Student: The target is a YhcH/YjgK/YiaL family protein from Enterobacterales.

Target sequence: LHTQPPDALRPEVHRQNVDVQFLVSGTELIGVAADSGDNVVHQELLAQRDILFYQDVADESWLTMQPGNFAVFFPQDVHRTACINQRPSEIRKVVVKIPLASFSA

Starting nanobody, numbered sequentially: QVQLQESGGGLVQPGGSLTLSCAASGYITSYGLFGWFRQAPGKENEGVAAITVNRGIPTYADSVKGRFTISRDNAKDTVYLRMNSLKPEDTAIYYCASLQYIEEEDEIYPYWGQGTQVTVSS

Co-folded model of the target and the binder:
Amino acid sequence: LHTQPPDALRPEVHRQNVDVQFLVSGTELIGVAADSGDNVVHQELLAQRDILFYQDVADESWLTMQPGNFAVFFPQDVHRTACINQRPSEIRKVVVKIPLASFSA
Amino acid sequence: QVQLQESGGGLVQPGGSLTLSCAASGYITSYGLFGWFRQAPGKENEGVAAITVNRGIPTYADSVKGRFTISRDNAKDTVYLRMNSLKPEDTAIYYCASLQYIEEEDEIYPYWGQGTQVTVSS
């Protein structure tokens, strides 16, 4: 997985899962914003894949990820992952989706 | 194998406060995070708060921001959820979770507590 310029990547959100990511190698920036409800939808795949892509989002804060770091994204946390930190980088990360429904079993 | 034990739940009036604790034991890596989830009667589960082991960075659900605080005692592998300004909507079973990256397996392993009941009513 290679990092890309932010404008080549879409912000995304999940409604049925908590997204937990661990960076194994490389470095990336992740843009994070609260889901305002005002963002223009680029692609909606909630029923198929539990993902909603926005065209863009306002007021992103930037999270710098180094190896050994975790990031957590709740359903209201819009995130744009795999953004270039200073220069393009190959990254490897492990991702776990925690289904909100399975916790009740 | 990680074991998690919650405590601190109970009955409290609206506007009150509680602090939940989660004691972790067993194998705990330096690459992990702890979190709190909750399930109210008749509702889906909700992530509440999480804190990373390495950096101690908290993340909160929008519904609890400004009212709840997650913290960790690095020396004792204990995580706390301080809940202020409690509302009836906060009534739920609260679960502690730990997600550990195990390098030898190249996997994130989740561990769950048994839950502690929090009831907010007059």

All structures and binding effects here are computed, not measured, and may be mistaken.

What happens in the first trial, p.Tyr101Phe?

Tutor: The binder's Tyr101, in CDR3, rests against the target's Phe22, Val24 and Phe70. The mutation is predicted to impair binding. Phenylalanine keeps the first two contacts but loses Phe70, so the hydroxyl may help position the ring. The starting design remains the current lead.

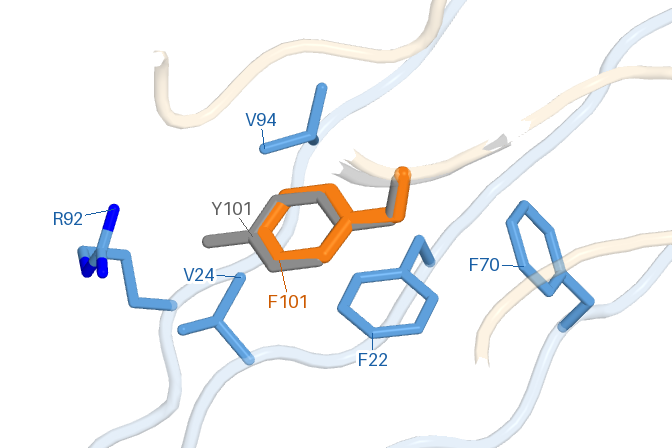
Close-up of p.Tyr101Phe near target Phe22, Val24 and Phe70, with the old side chain gray, the new one orange and target residues blue. Only one of the repeated predictions is pictured each time, with dashes for its possible hydrogen bonds; the description keeps to bonds found in a majority of the models.

Student: What about p.Thr52Ser?

Tutor: Thr52, in CDR2, lies against the target's Phe70. Predicted affinity rises, making this the current lead. Serine only grazes Phe70, so added contact is not the explanation; dropping a methyl group may ease crowding.

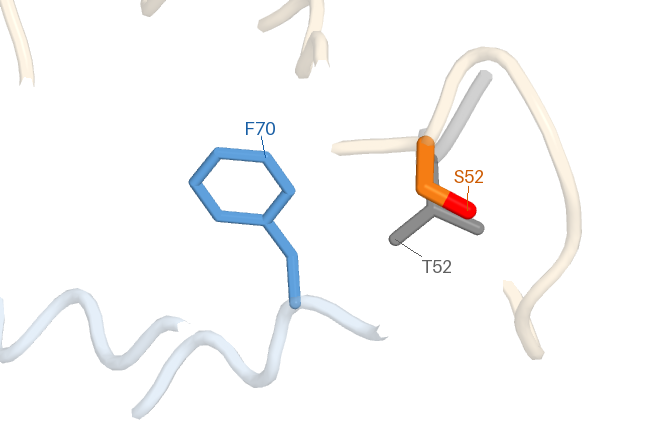
The p.Thr52Ser site beside target Phe70.

Student: And p.Leu99Phe + p.Asp106Trp?

Tutor: In CDR3, Leu99 contacts the target's Val20 and Ile98, while Asp106 forms a salt bridge with its Arg92. The variant scores below the current lead. Phe99 retains only Ile98, and Trp106 leans on Val24 and Arg92 without pairing charges. Either loss could be responsible.

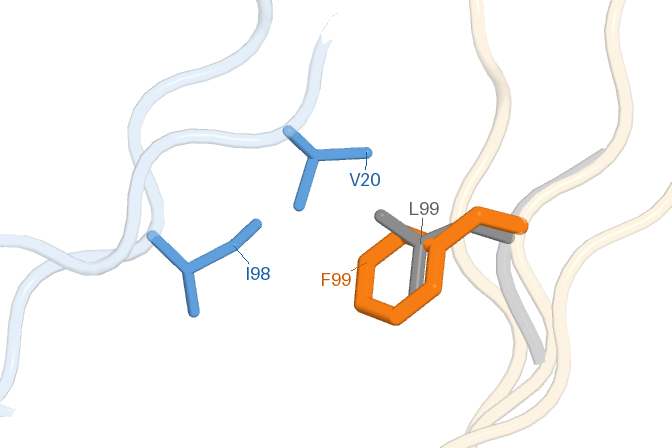
The p.Leu99Phe site with target Val20 and Ile98.

Student: How does p.Gly32Leu + p.Ile57Ala fare?

Tutor: Gly32 in CDR1 brushes the target's Phe70, and Ile57 in CDR2 brushes its Leu63. This is expected to be a much weaker binder, with no reliable placement on the target. Leucine might crowd the site, or alanine might leave CDR2 less supported.

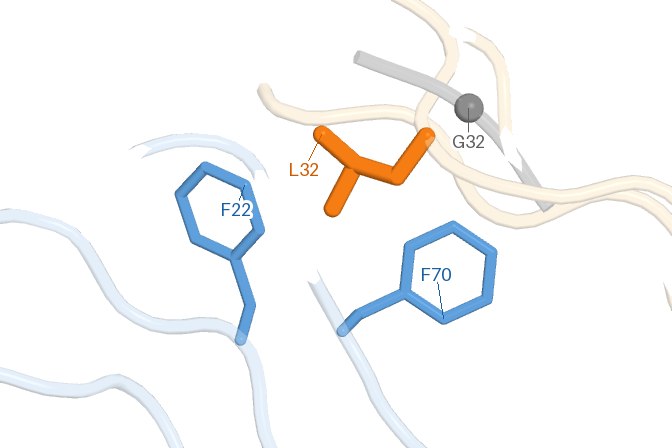
The p.Gly32Leu site near target Phe22 and Phe70.

Student: What does p.Arg55Ile + p.Thr59Gln do?

Tutor: Both are in CDR2. In the current lead, Arg55 skims the target's Asn69, and Thr59 sits against its Val72 and Phe74. The modelled interaction gets weaker. Ile55 gains contact with Asn69, but Gln59 hardly reaches either hydrophobic partner. Compact threonine may suit that patch better, though neither mutation is isolated.

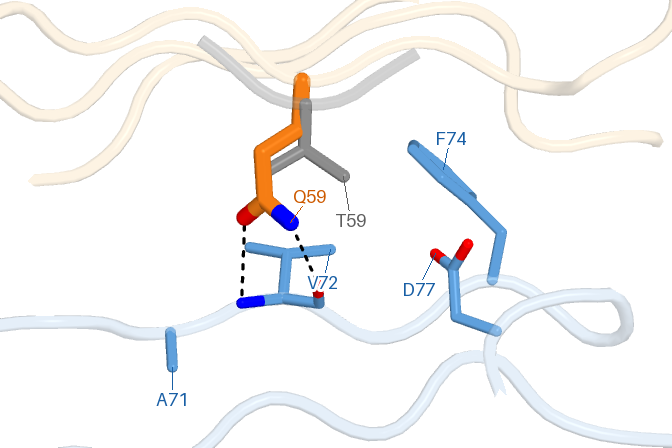
The p.Thr59Gln site with target Val72, Phe74 and Asp77.

Student: How about p.Tyr101Val + p.Ile108Ser?

Tutor: Tyr101 now touches the target's Phe22 and Val24, and Ile108, also in CDR3, nestles among its Phe22, Phe70, Val94 and Val96. Predicted affinity falls sharply, and no dependable pose emerges. Shrinking both side chains, and making one polar, probably leaves this hydrophobic surface poorly covered.

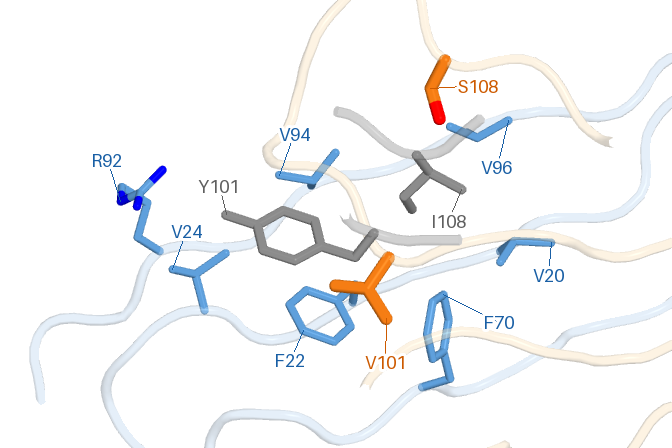
The p.Tyr101Val + p.Ile108Ser variant overlaid on the earlier pose, near target Phe22, Val24, Phe70 and Val96.

Student: And p.Leu33Pro + p.Tyr101Gly?

Tutor: Leu33, in CDR1, contacts the target's Phe70 and Val72, while Tyr101 covers its Phe22 and Val24. The pair scores far below the current lead and cannot be placed with confidence. Proline constrains the backbone and glycine removes the ring altogether; either could disrupt the fit.

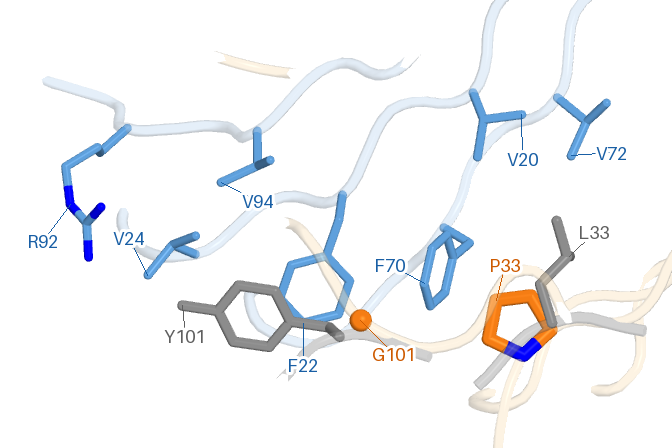
The p.Leu33Pro + p.Tyr101Gly variant overlaid on the earlier pose, near target Phe22, Val24, Phe70 and Val72.

Student: What comes of p.Tyr31Phe + p.Asp106Glu?

Tutor: Tyr31, in CDR1, meets the target's Phe22 and Gly68, and Asp106 pairs with its Arg92. Together the mutations are predicted to impair binding. All those contacts survive, and the binder's Ser52 even settles against Phe70, so the contacts offer no explanation.

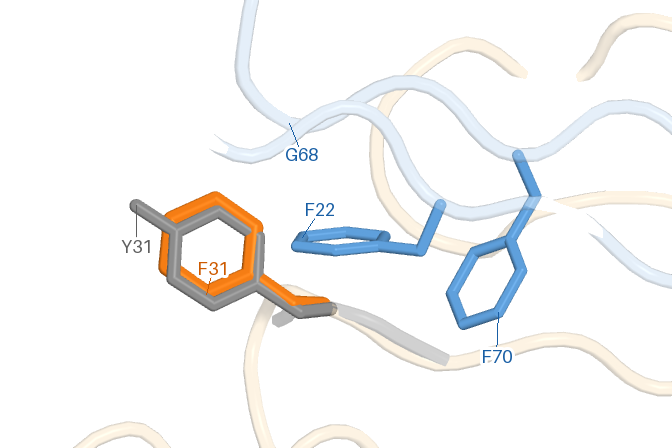
The p.Tyr31Phe site with target Phe22, Gly68 and Phe70.

Student: What does p.Tyr101Phe do with Ser52 in place?

Tutor: Here Tyr101 starts out against the target's Phe22 and Val24. The modelled interaction again gets weaker. Phenylalanine keeps both partners, and the binder's Glu44 gains contact with the target's Ala101. Losing Phe70 therefore cannot be the whole explanation for the earlier result.

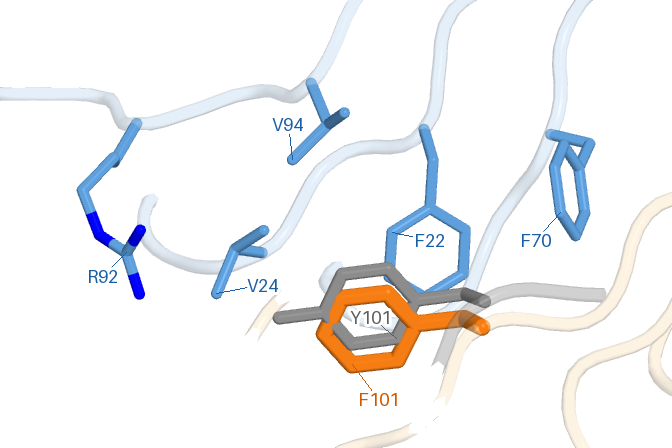
The p.Tyr101Phe site with target Phe22, Val24 and Phe70.

Student: And p.Asp106Tyr?

Tutor: Asp106 supplies the negative charge opposite the target's Arg92. The variant is expected to be a weaker binder. Tyrosine lies against Val24 and Arg92, but the salt bridge disappears, and the binder's Ile108 loses Phe70. The ring apparently cannot compensate.

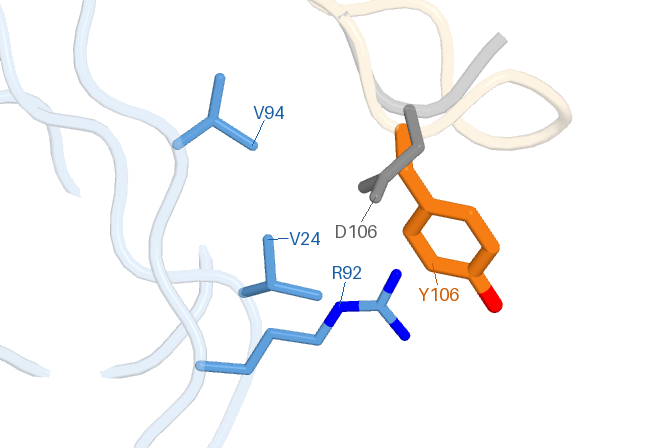
The p.Asp106Tyr site with target Val24, Arg92 and Val94.

Student: What about p.Leu99Pro?

Tutor: Leu99 spans the target's Val20 and Ile98. Predicted affinity falls steeply, leaving no trustworthy pose. Proline has less reach and no backbone amide hydrogen, so it may both sacrifice packing and distort the base of CDR3.

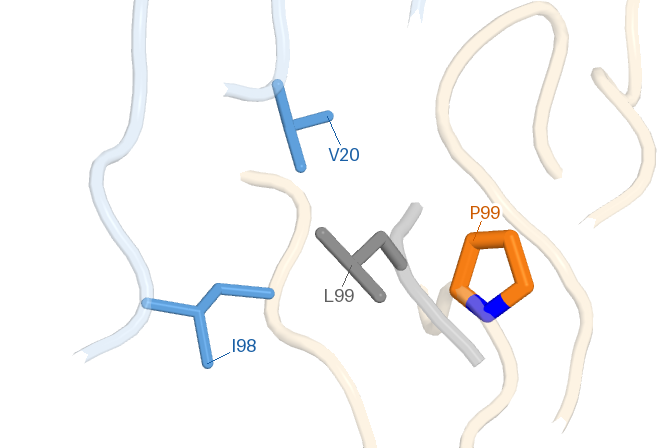
The p.Leu99Pro variant overlaid on the earlier pose, beside target Val20 and Ile98.

Student: How does p.Tyr31Phe + p.Asp106Asn compare?

Tutor: Tyr31 touches the target's Phe22 and Gly68, and Asp106 bridges to its Arg92. This variant scores below the current lead. Phe31 preserves its contacts, whereas neutral Asn106 loses the bridge and merely grazes Val24 and Val94. Charge may matter, but p.Tyr31Phe could also contribute.

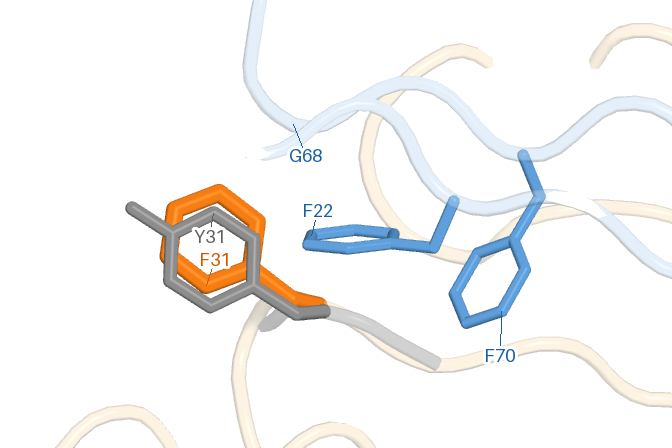
The p.Tyr31Phe site near target Phe22, Gly68 and Phe70.

Student: And p.Leu33Pro alone?

Tutor: Leu33 rests on the target's Phe70 and Val72. The mutation is predicted to impair binding severely, and the binder's position becomes uncertain. Proline here is thus sufficient without Gly101, perhaps because it reshapes CDR1 while removing leucine's hydrophobic reach.

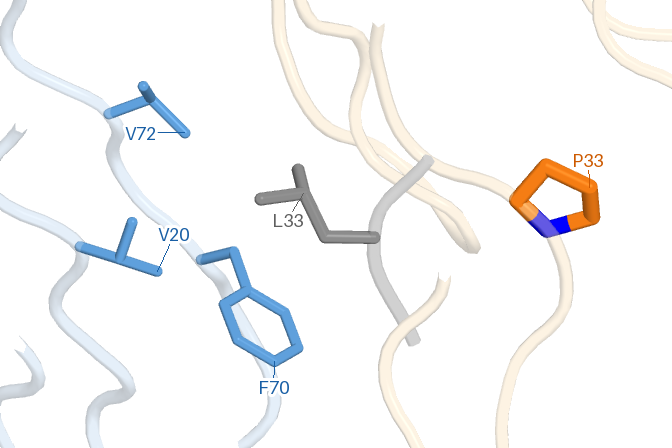
The p.Leu33Pro variant overlaid on the earlier pose, near target Val20, Phe70 and Val72.

Student: What happens with p.Asp106Ile?

Tutor: Asp106 is the partner of the target's Arg92. The modelled interaction gets much weaker, with no convincing pose. Tyrosine also removes the charge yet costs less, so isoleucine's branching near the backbone may additionally strain the loop.

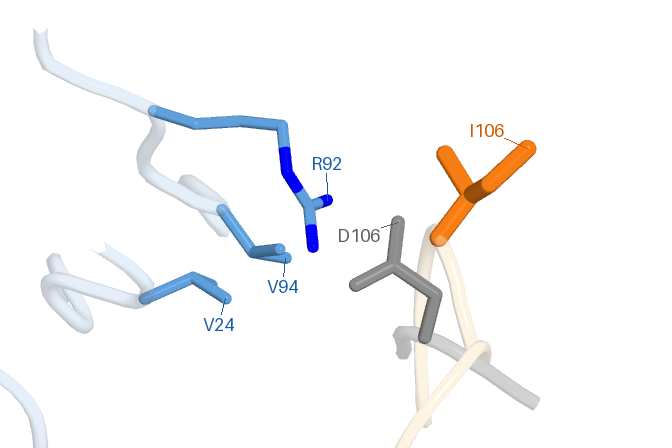
The p.Asp106Ile variant overlaid on the earlier pose, near target Val24, Arg92 and Val94.

Student: What about p.Gly32Ser + p.Ile108Leu?

Tutor: Gly32 lightly touches the target's Phe70, and Ile108 sits among its Phe22, Phe70, Val94 and Val96. This is expected to be a stronger binder and becomes the current lead. Both new residues keep the same partners. Elsewhere in the binder, Leu33 gains Val20 and Ser52 presses closer to Phe70, while Leu99 loses Ile98. The packing may settle more favorably, but neither mutation can be credited alone.

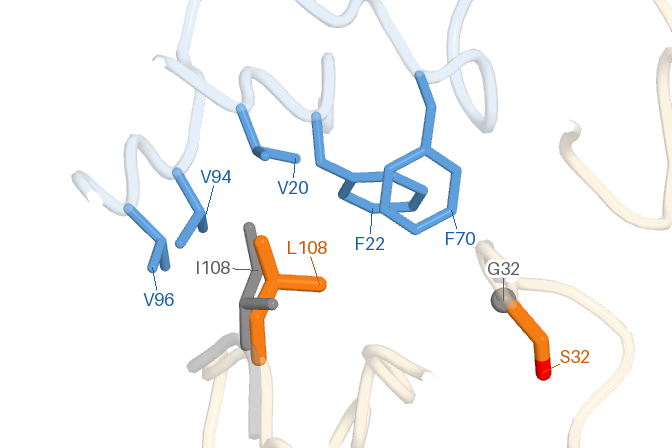
The p.Gly32Ser + p.Ile108Leu sites with target Phe22, Phe70, Val94 and Val96.

Student: And p.Tyr101Phe + p.Asp106Glu?

Tutor: Tyr101 contacts the target's Phe22 and Val24, and Asp106 pairs with its Arg92. Predicted affinity is about unchanged, so the current lead stays. Phe101 keeps both contacts, while Glu106 keeps the salt bridge and adds Val24. That addition might offset the missing hydroxyl, or this background may simply be more tolerant.

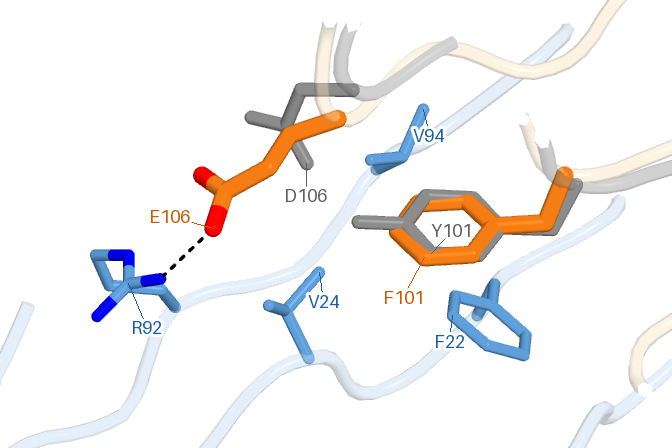
The p.Tyr101Phe + p.Asp106Glu sites with target Phe22, Val24 and Arg92.

Student: What does p.Ser32Pro do?

Tutor: Ser32 makes only glancing contact with the target's Phe70. The variant scores below the current lead. Proline grazes Phe70 too, so the cost may lie in the backbone shape of CDR1.

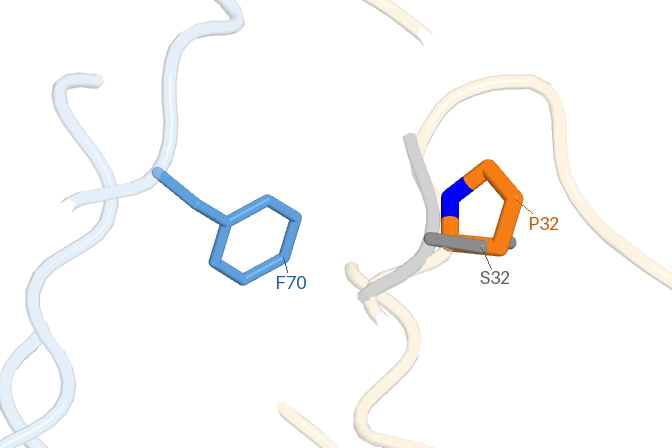
The p.Ser32Pro site beside target Phe70.

Student: Which design is best overall?

Tutor: The one carrying p.Gly32Ser + p.Thr52Ser + p.Ile108Leu. It is expected to be a much stronger binder than the start, although its modelled interface is only moderately confident.

Final sequence: QVQLQESGGGLVQPGGSLTLSCAASGYITSYSLFGWFRQAPGKENEGVAAISVNRGIPTYADSVKGRFTISRDNAKDTVYLRMNSLKPEDTAIYYCASLQYIEEEDELYPYWGQGTQVTVSS

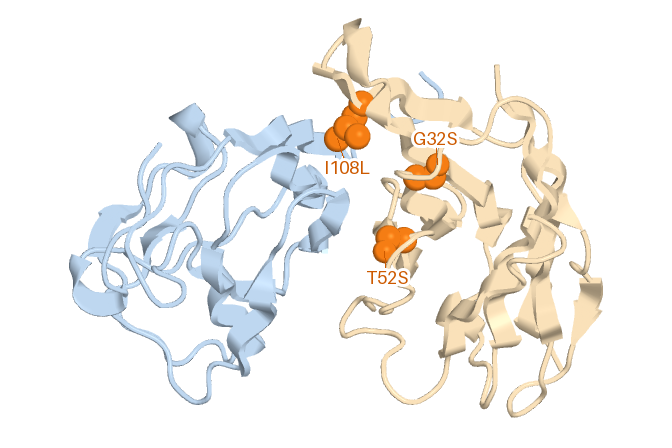
The whole final complex, with the target pale blue, the binder pale orange and side chains that differ from the start as orange spheres.

Student: What does this target want from a binder?

Tutor: The predictions favor hydrophobic coverage of its strands. On the binder, that means Leu33 against Val20, Phe70 and Val72, Leu99 against Val20, and Leu108 among Phe22, Phe70, Val94 and Val96. They favor an aromatic ring at 101, preferably tyrosine, over Phe22 and Val24, and an acidic residue at 106 facing Arg92. Small serines suit 32 and 52 beside Phe70.

The binder's framework residues Phe37, Asn45, Tyr95 and Trp112 gather around the target's Phe103, while its Asn54 and Arg55 hydrogen-bond to the target's Gly68 and Asn69, respectively. Apart from Arg55, these positions go untested.

The predictions argue against proline at 32, 33 or 99, against uncharged replacements at 106, especially isoleucine, and against shrinking 101 and 108 together.